Target, a VapC family toxin of a type II toxin-antitoxin system from Methanomicrobiales: MVVLDTSFLIDLIKKDKRAMVKLLALEEDNEMICTTIVNVLELFKGAYRSSQTDKNKRLVEEIISSLILLQIEPGVLDTFGKLSSELLTYGNRIGDFDELIAAICISNNQSIVTRDSHFTRLPGLDVQSY

Starting binder, a nanobody (VHH): QVQLQESGGGLVQAGGSLRLSCAASGSTSRIRDVGWYRQAPGKEREFVATILFNLIIVYADSVKGRFTISRDNAKNTVYLQMNSLKPEDTAVYYCAVKLRYTPGQSYNERYWGQGTQVTVSS

Predicted starting complex, target first:
Amino acid sequence: MVVLDTSFLIDLIKKDKRAMVKLLALEEDNEMICTTIVNVLELFKGAYRSSQTDKNKRLVEEIISSLILLQIEPGVLDTFGKLSSELLTYGNRIGDFDELIAAICISNNQSIVTRDSHFTRLPGLDVQSY
Amino acid sequence: QVQLQESGGGLVQAGGSLRLSCAASGSTSRIRDVGWYRQAPGKEREFVATILFNLIIVYADSVKGRFTISRDNAKNTVYLQMNSLKPEDTAVYYCAVKLRYTPGQSYNERYWGQGTQVTVSS
Repeated sequence: MVVLDTSFLIDLIKKDKRAMVKLLALEEDNEMICTTIVNVLELFKGAYRSSQTDKNKRLVEEIISSLILLQIEPGVLDTFGKLSSELLTYGNRIGDFDELIAAICISNNQSIVTRDSHFTRLPGLDVQSY
Repeated sequence: QVQLQESGGGLVQAGGSLRLSCAASGSTSRIRDVGWYRQAPGKEREFVATILFNLIIVYADSVKGRFTISRDNAKNTVYLQMNSLKPEDTAVYYCAVKLRYTPGQSYNERYWGQGTQVTVSS
């Protein structure tokens, strides 16, 4: 099971070739393909900031209807608090949304598919680039 | 359960065109991905074209620019328009689908059609 990050989902919507090839590879490996509720929030925020809100919202809804959606379960609480505190202590914050996404991935023992190099700095998170 | 039936195969001269159809029945509202694969005699089945998440279209390099996949959700039918056919395109063509995952349901592999023969003469 793998988690698709916001950057990957945006690249799919934009028909980026690397993202499309990566998605095909995941499907050929019979991976269960997920995203998080936080990623969906970011996509909806992006749709409402775009010049084509209704079109982009429908594209987001189409993609997320095809994914397993990971929620913020109780097991995320300690993972997020510990991760965010450690990153703050060492001056390595990556932002609340990305830290929450990472905590969801870590607590579910799932890798993340992203082009954001910030995630590669997190202990306990397996990152797949494209 | 989803049942798939391909049609539209046949014999065609090199440079010609064919349009394959795949009619889906059963739990069609749950179809997530649709695709075409092919198998030539003595070879492994290979990927041709797919529509992932009802949105993302990917082609094998060998058919890019010549083949077009499309889907009519109202008719539950998937199409493969094949132009500029070559003898190397000779194969049995299979329609395949994947369903959306639903909690409490086993993750399913692809559902396959019976195949339709395409023969391209030189």

The site is largely helical. The target offers a hydrophobic surface that includes L12, M20, V21, L23, L24, L59 and I63, with M32, I33, L67 and I68 on neighbouring loops and strands. Its polar residues include the acidic E27, E28 and E62 and the basic K15 and K17.

All structures here are predicted, and each verdict on binding is computed from them rather than measured. Numbering is sequential along each chain and follows no antibody scheme. Every swap is made in the binder, on the running best, which at first is the starting design.

What does R100→K do in CDR3?

Prediction: The mutant ranks about the same and is not kept. Arginine and lysine both only graze target S65 and S66, so one long, positive side chain appears to serve as well as the other.

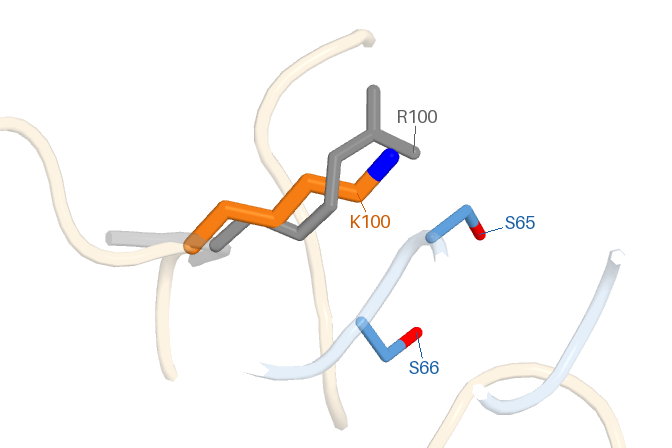
R100→K beside target S65 and S66, with the old side chain gray, the new one orange and target residues blue. Throughout, dashed lines are the polar contacts of just the one model drawn; the description keeps to bonds found in a majority of the models.

How does the binder fare with L52→V in CDR2 and K98→R in CDR3?

Prediction: It ranks worse. Binder L52 rests against target L23 and L24, whereas the shorter valine reaches only L23, and binder I56 also loses target M20. Arginine preserves the lysine's salt bridge to target E27 and its hydrogen bonds to that residue's backbone and to target N30. Thinner hydrophobic packing is the likelier cause, though the swaps are not separated.

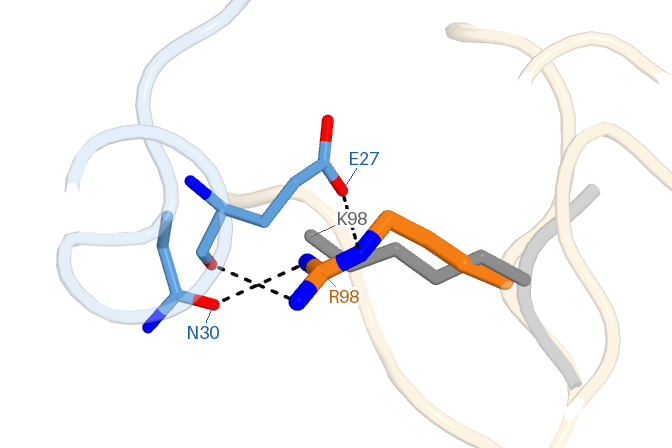
K98→R with target E27 and N30.

What follows from R32→Y in CDR1 together with I56→S in CDR2?

Prediction: Computed binding goes down sharply, and the mutant cannot be placed reliably on the target. In the running best, R32 forms a salt bridge with target E27 and touches S66, while binder I56 lies against target L12 and M20. Tyrosine has no charge to offer and serine little hydrophobic surface, so either loss could matter.

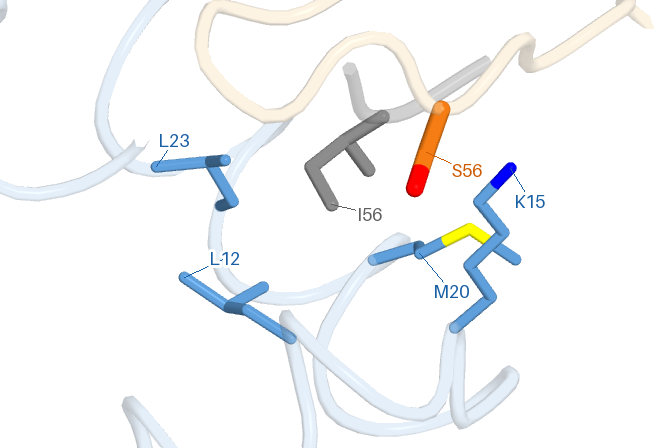
I56→S among target L12, K15, M20 and L23.

Where do F53→G in CDR2 and R100→S in CDR3 leave the design?

Prediction: It comes out far behind in the prediction, with no trustworthy model of the complex. Binder F53 nestles among target L23, I33, S66 and L67, while binder R100 makes little contact. Removing the ring plausibly empties a hydrophobic patch and loosens the loop, although the serine may contribute.

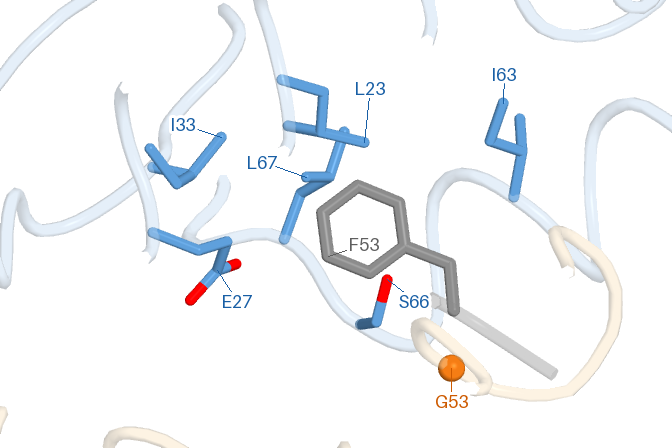
F53→G among target L23, E27, I33, I63, S66 and L67.

What happens with I56→L in CDR2 and R110→Y in CDR3?

Prediction: The mutant is predicted to bind better and becomes the running best. Leucine covers target L12 and M20 as isoleucine does. Tyrosine gives up the arginine's salt bridge and only brushes target E28, which also loses its hydrogen bond from binder Y37. Meanwhile, binder Y107 gains contact with target E31 and I68 and a hydrogen bond to the I33 backbone. That resettling of CDR3 may outweigh the losses, but neither swap can claim the gain alone.

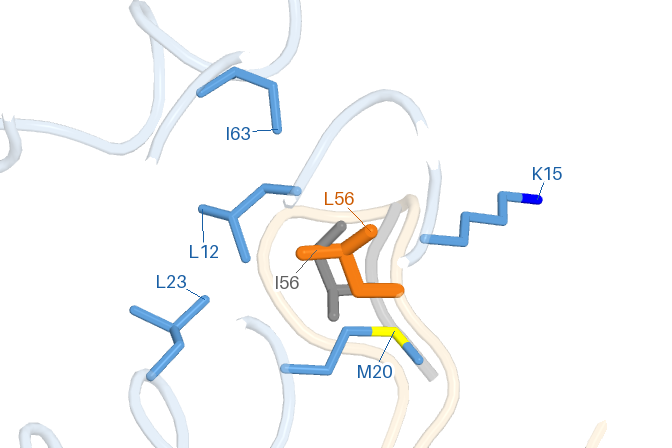
I56→L among target L12, K15, M20, L23 and I63.

How do R32→Q in CDR1 and Y107→H in CDR3 compare with this running best?

Prediction: The pair is inferior by the score. Glutamine still touches target S66, but reduces the salt bridge with target E27 to a hydrogen bond. Histidine retains target M32 while losing the tyrosine's contacts with E31, I68 and the I33 backbone. Binder N54 also loses its hydrogen bond to target E62, so several losses may add up.

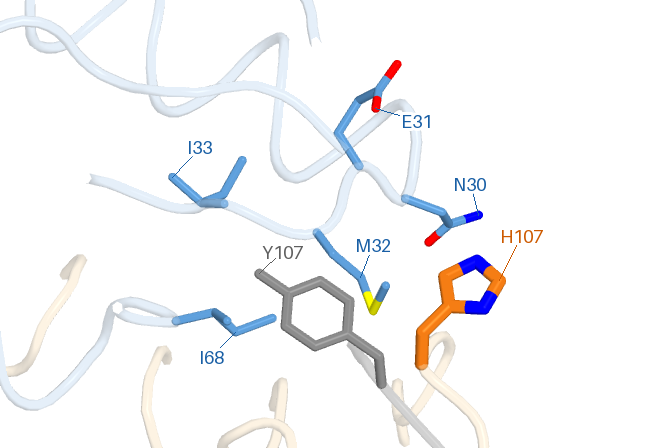
Y107→H beside target N30, E31, M32, I33 and I68.

What if L55→V in CDR2 accompanies K98→R?

Prediction: The mutant ranks far worse, and its placement is uncertain. In the running best, L55 meets target L59 and I63, which valine may be too short to reach. Arginine keeps the charge that pairs with target E27, but has now appeared in two losing mutants and cannot be cleared of blame.

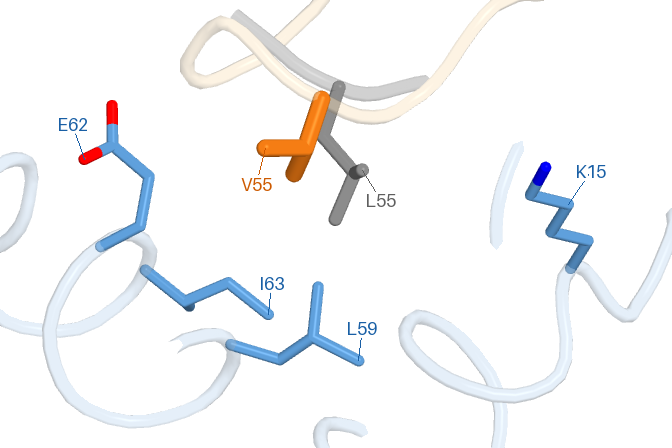
L55→V near target K15, L59, E62 and I63.

What is the effect of V58→L in CDR2 with Q105→S in CDR3?

Prediction: Computed binding goes up, and both swaps join the running best. Valine scarcely reaches target M20 and L24, whereas the longer leucine settles against both and adds V21. Binder position 105 has no lasting target contact before or after, which points to the leucine without proving it. Elsewhere, binder Y37 regains its hydrogen bond to target E28, while binder Y107 gives up its recently gained contacts.

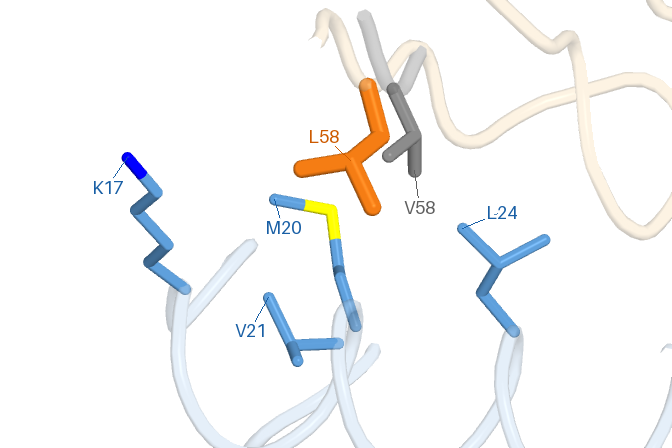
V58→L beside target K17, M20, V21 and L24.

How does the design respond to N54→G and L56→I, both in CDR2?

Prediction: It is predicted to bind far worse. Binder N54 hydrogen-bonds to target E62, and glycine has no side chain to replace that bond. Isoleucine keeps the contacts with target L12 and M20, though binder Y37 loses hold of target E28. The missing bonds and a more flexible loop are plausible causes, but the return to isoleucine may also count.

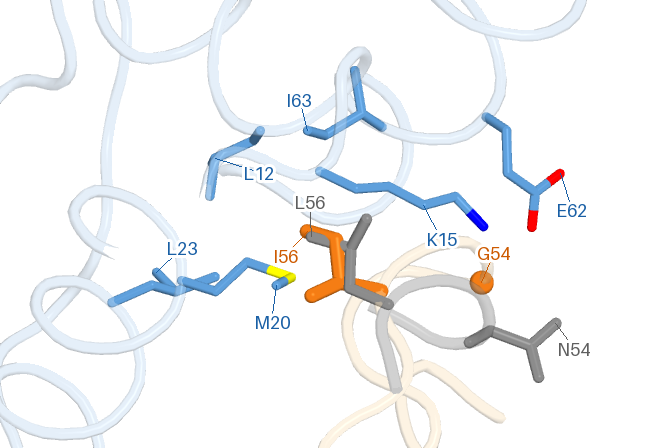
N54→G and L56→I with target L12, K15, M20, L23, E62 and I63.

What comes of Y101→N and N108→T, both in CDR3?

Prediction: The mutant is far inferior by the score, and no dependable binding arrangement emerges. In the running best, Y101 lies on target M32 and I68, while binder N108 touches target M32 and hydrogen-bonds to the backbone of N30 and E31. Asparagine lacks the ring's broad surface and threonine the amide's reach, so both swaps could weaken this loop's grip.

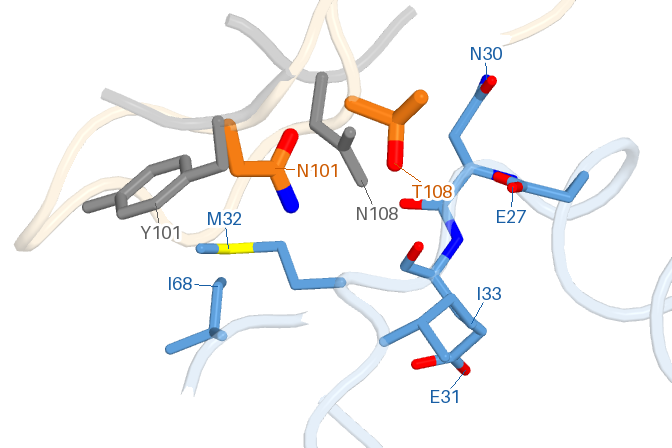
Y101→N and N108→T, laid onto the running best's pose, near target E27, N30, E31, M32, I33 and I68.

What does D33→N in CDR1 do on its own?

Prediction: The mutant comes out far ahead in the prediction and becomes the running best. Binder D33 holds a negative charge close to target E27. Asparagine is nearly the same size but neutral, and it donates a hydrogen bond to that glutamate, apparently turning repulsion into attraction. Binder K98 also settles against target E27, and binder Y101 gains a hydrogen bond to the target's I33 backbone. Although binder R32 and R100 lose bonds to the target backbone, the net gain belongs to this one swap.

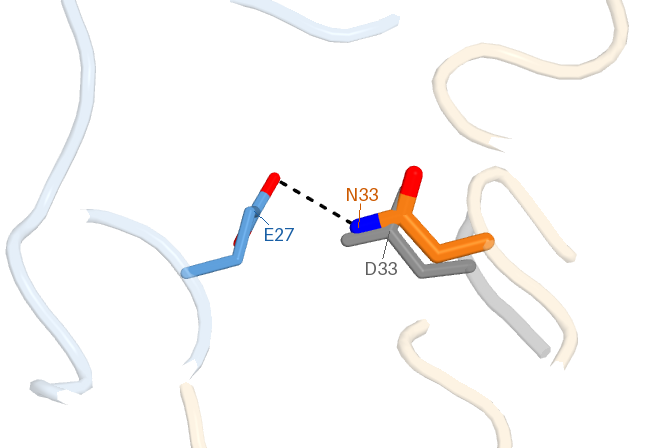
D33→N beside target E27.

And F53→I, alone in CDR2?

Prediction: Computed binding goes down steeply. Phenylalanine now contacts target L23, I63, S66 and L67, and isoleucine keeps all but L67. That modest difference hardly explains so large a drop. Since both residues are hydrophobic, the ring's size and flat shape probably matter.

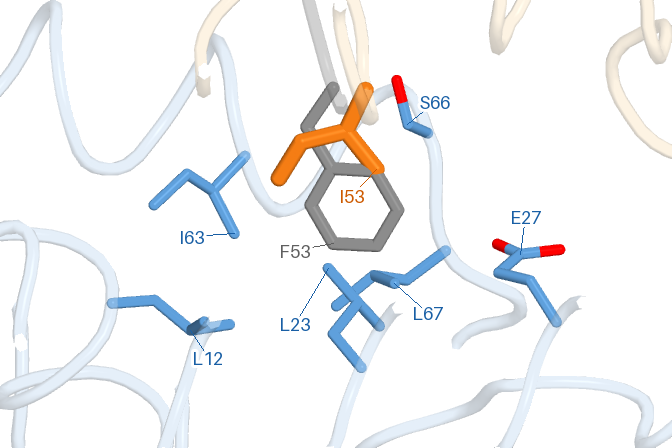
F53→I among target L12, L23, E27, I63, S66 and L67.

How do R100→H and E109→Y in CDR3 perform?

Prediction: They come out about level, and the running best stands. Histidine keeps the arginine's contact with target S65 and adds a hydrogen bond to its backbone. Tyrosine leans on target N30, which glutamate only skims. These added contacts bring no evident gain.

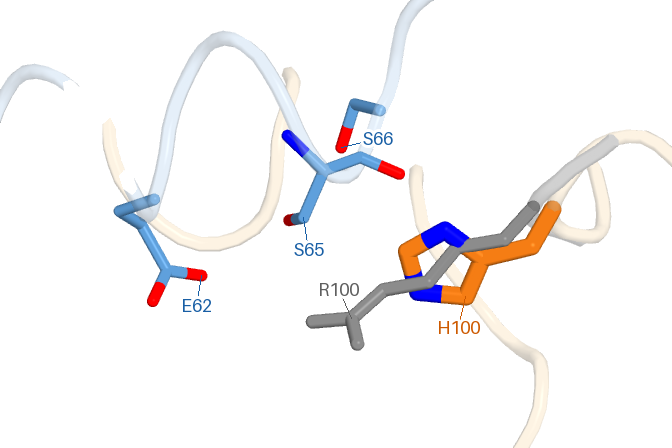
R100→H near target E62, S65 and S66.

What happens when CDR2 takes both L55→I and L56→I?

Prediction: The mutant ranks worse. At binder position 55, isoleucine keeps target I63 but trades L59 for E62, and its backbone hydrogen-bonds to target K15. Position 56 still covers target L12 and M20. Binder Y107 gains contacts, but binder Y37 loses target E28 and binder L58 loses target V21. Side chains that branch nearer the backbone may fit this surface less well.

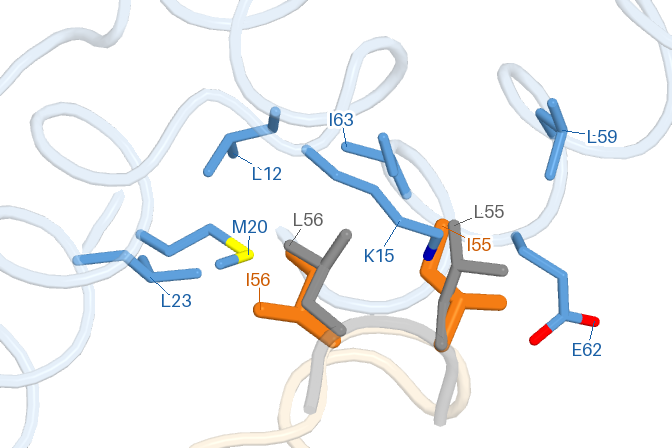
L55→I and L56→I with target L12, K15, M20, L23, L59, E62 and I63.

What is the result of N33→Y in CDR1 with S106→I in CDR3?

Prediction: This mutant is predicted to bind worse. Tyrosine presses against target L24 and E27 but forfeits the asparagine's hydrogen bond to E27. Isoleucine rests on target M32, which serine hardly reaches. The extra packing seems not to repay the lost polar bond, though neither swap is tested alone.

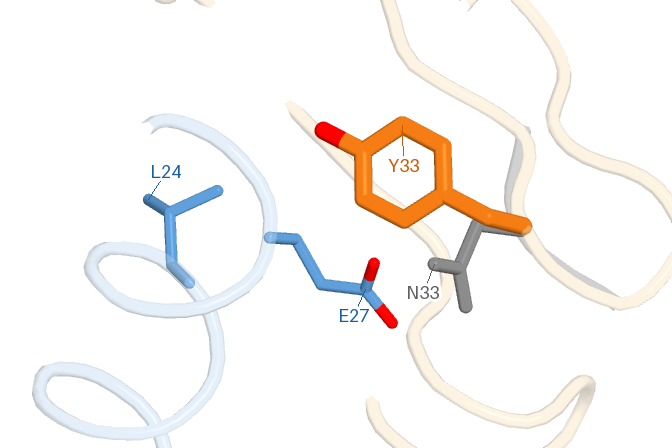
N33→Y beside target L24 and E27.

What about L56→I paired with E109→Y?

Prediction: Computed binding is essentially unchanged, and neither swap is kept. Isoleucine again covers target L12 and M20, and tyrosine again adds contact with target N30. Unless the effects cancel, binder position 56 accepts either isomer. That suggests N54→G and L55→I are the costlier swaps in the earlier mutants containing L56→I.

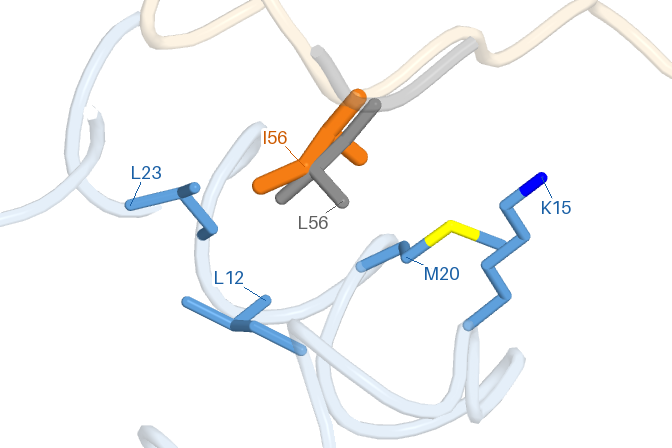
L56→I among target L12, K15, M20 and L23.

How does the binder take F53→D in CDR2 and E109→D in CDR3?

Prediction: It ranks far worse and shifts on the target. Aspartate at 53 hydrogen-bonds to target S66 but abandons the ring's contacts with L23, I63 and L67, while binder position 109 loses its faint touch on target N30. The bonds from binder N33 to target E27 and from binder Y37 to target E28 also go. A small, charged residue probably suits this hydrophobic patch poorly.

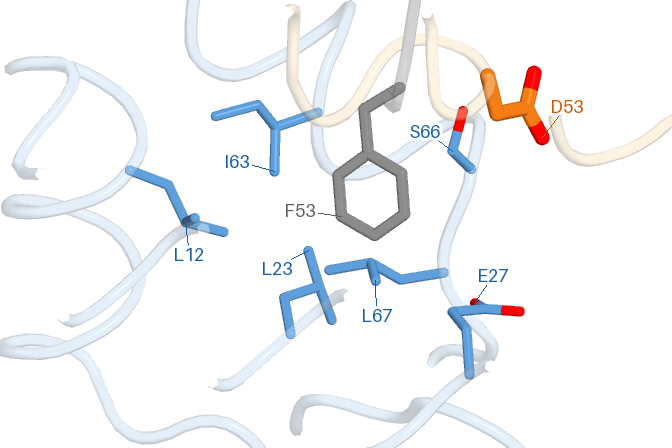
F53→D among target L12, L23, E27, I63, S66 and L67.

What do L55→E in CDR2 and R100→S in CDR3 produce?

Prediction: The mutant comes out far behind in the prediction and adopts a different pose. Glutamate loses the leucine's contacts with target L59 and I63 and merely grazes K15. Serine loses target S65 and only brushes I68. Placing an acid on a hydrophobic patch near target E62 is a likely cause, though the paired swap and altered pose leave doubt.

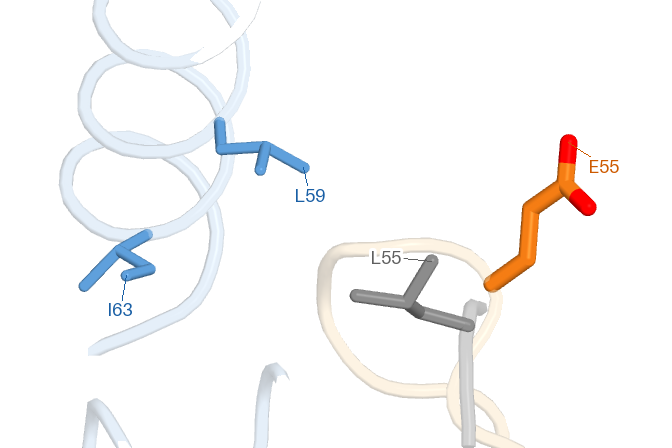
L55→E with target L59 and I63.

The overall best carries D33→N, I56→L, V58→L, Q105→S and R110→Y. It is predicted to bind far better than the starting design, and its interface is modelled with confidence.

Its sequence: QVQLQESGGGLVQAGGSLRLSCAASGSTSRIRNVGWYRQAPGKEREFVATILFNLLILYADSVKGRFTISRDNAKNTVYLQMNSLKPEDTAVYYCAVKLRYTPGSSYNEYYWGQGTQVTVSS

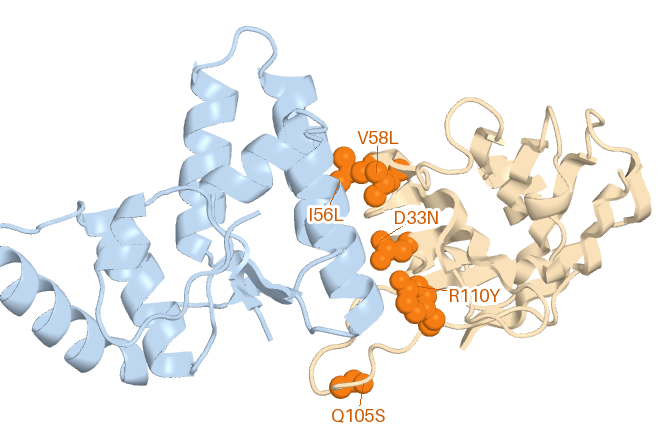
The whole final complex, with the target pale blue, the binder pale orange and side chains that differ from the start as orange spheres.

The predictions favor a binder whose CDR2 closely fits the target's hydrophobic surface. Binder position 53 does best with phenylalanine, set against target L23, I63, S66 and L67. Leucine is favored at 55 for target L59 and I63, and at 58 for target M20, V21 and L24, while either leucine or isoleucine appears to serve at 56. Apart from position 53, these preferences are inferred from paired swaps.

Around that core, the predictions favor positive charges and hydrogen-bond donors facing the target's glutamates. Binder R32, N33 and K98 surround target E27, with the neutral amide at 33 giving the clearest gain. Binder Y37 meets target E28, and binder N54 meets target E62. In CDR3, aromatic Y101 and the amide of N108 cover target M32 and bond to the nearby backbone, whereas positions 100 and 109 tolerate some variety.

The models argue against an acid facing target E27, against smaller or charged residues at binder positions 53 and 55, and against giving up the hydrogen bonds at 33 and 54, whether for more bulk or for a bare backbone.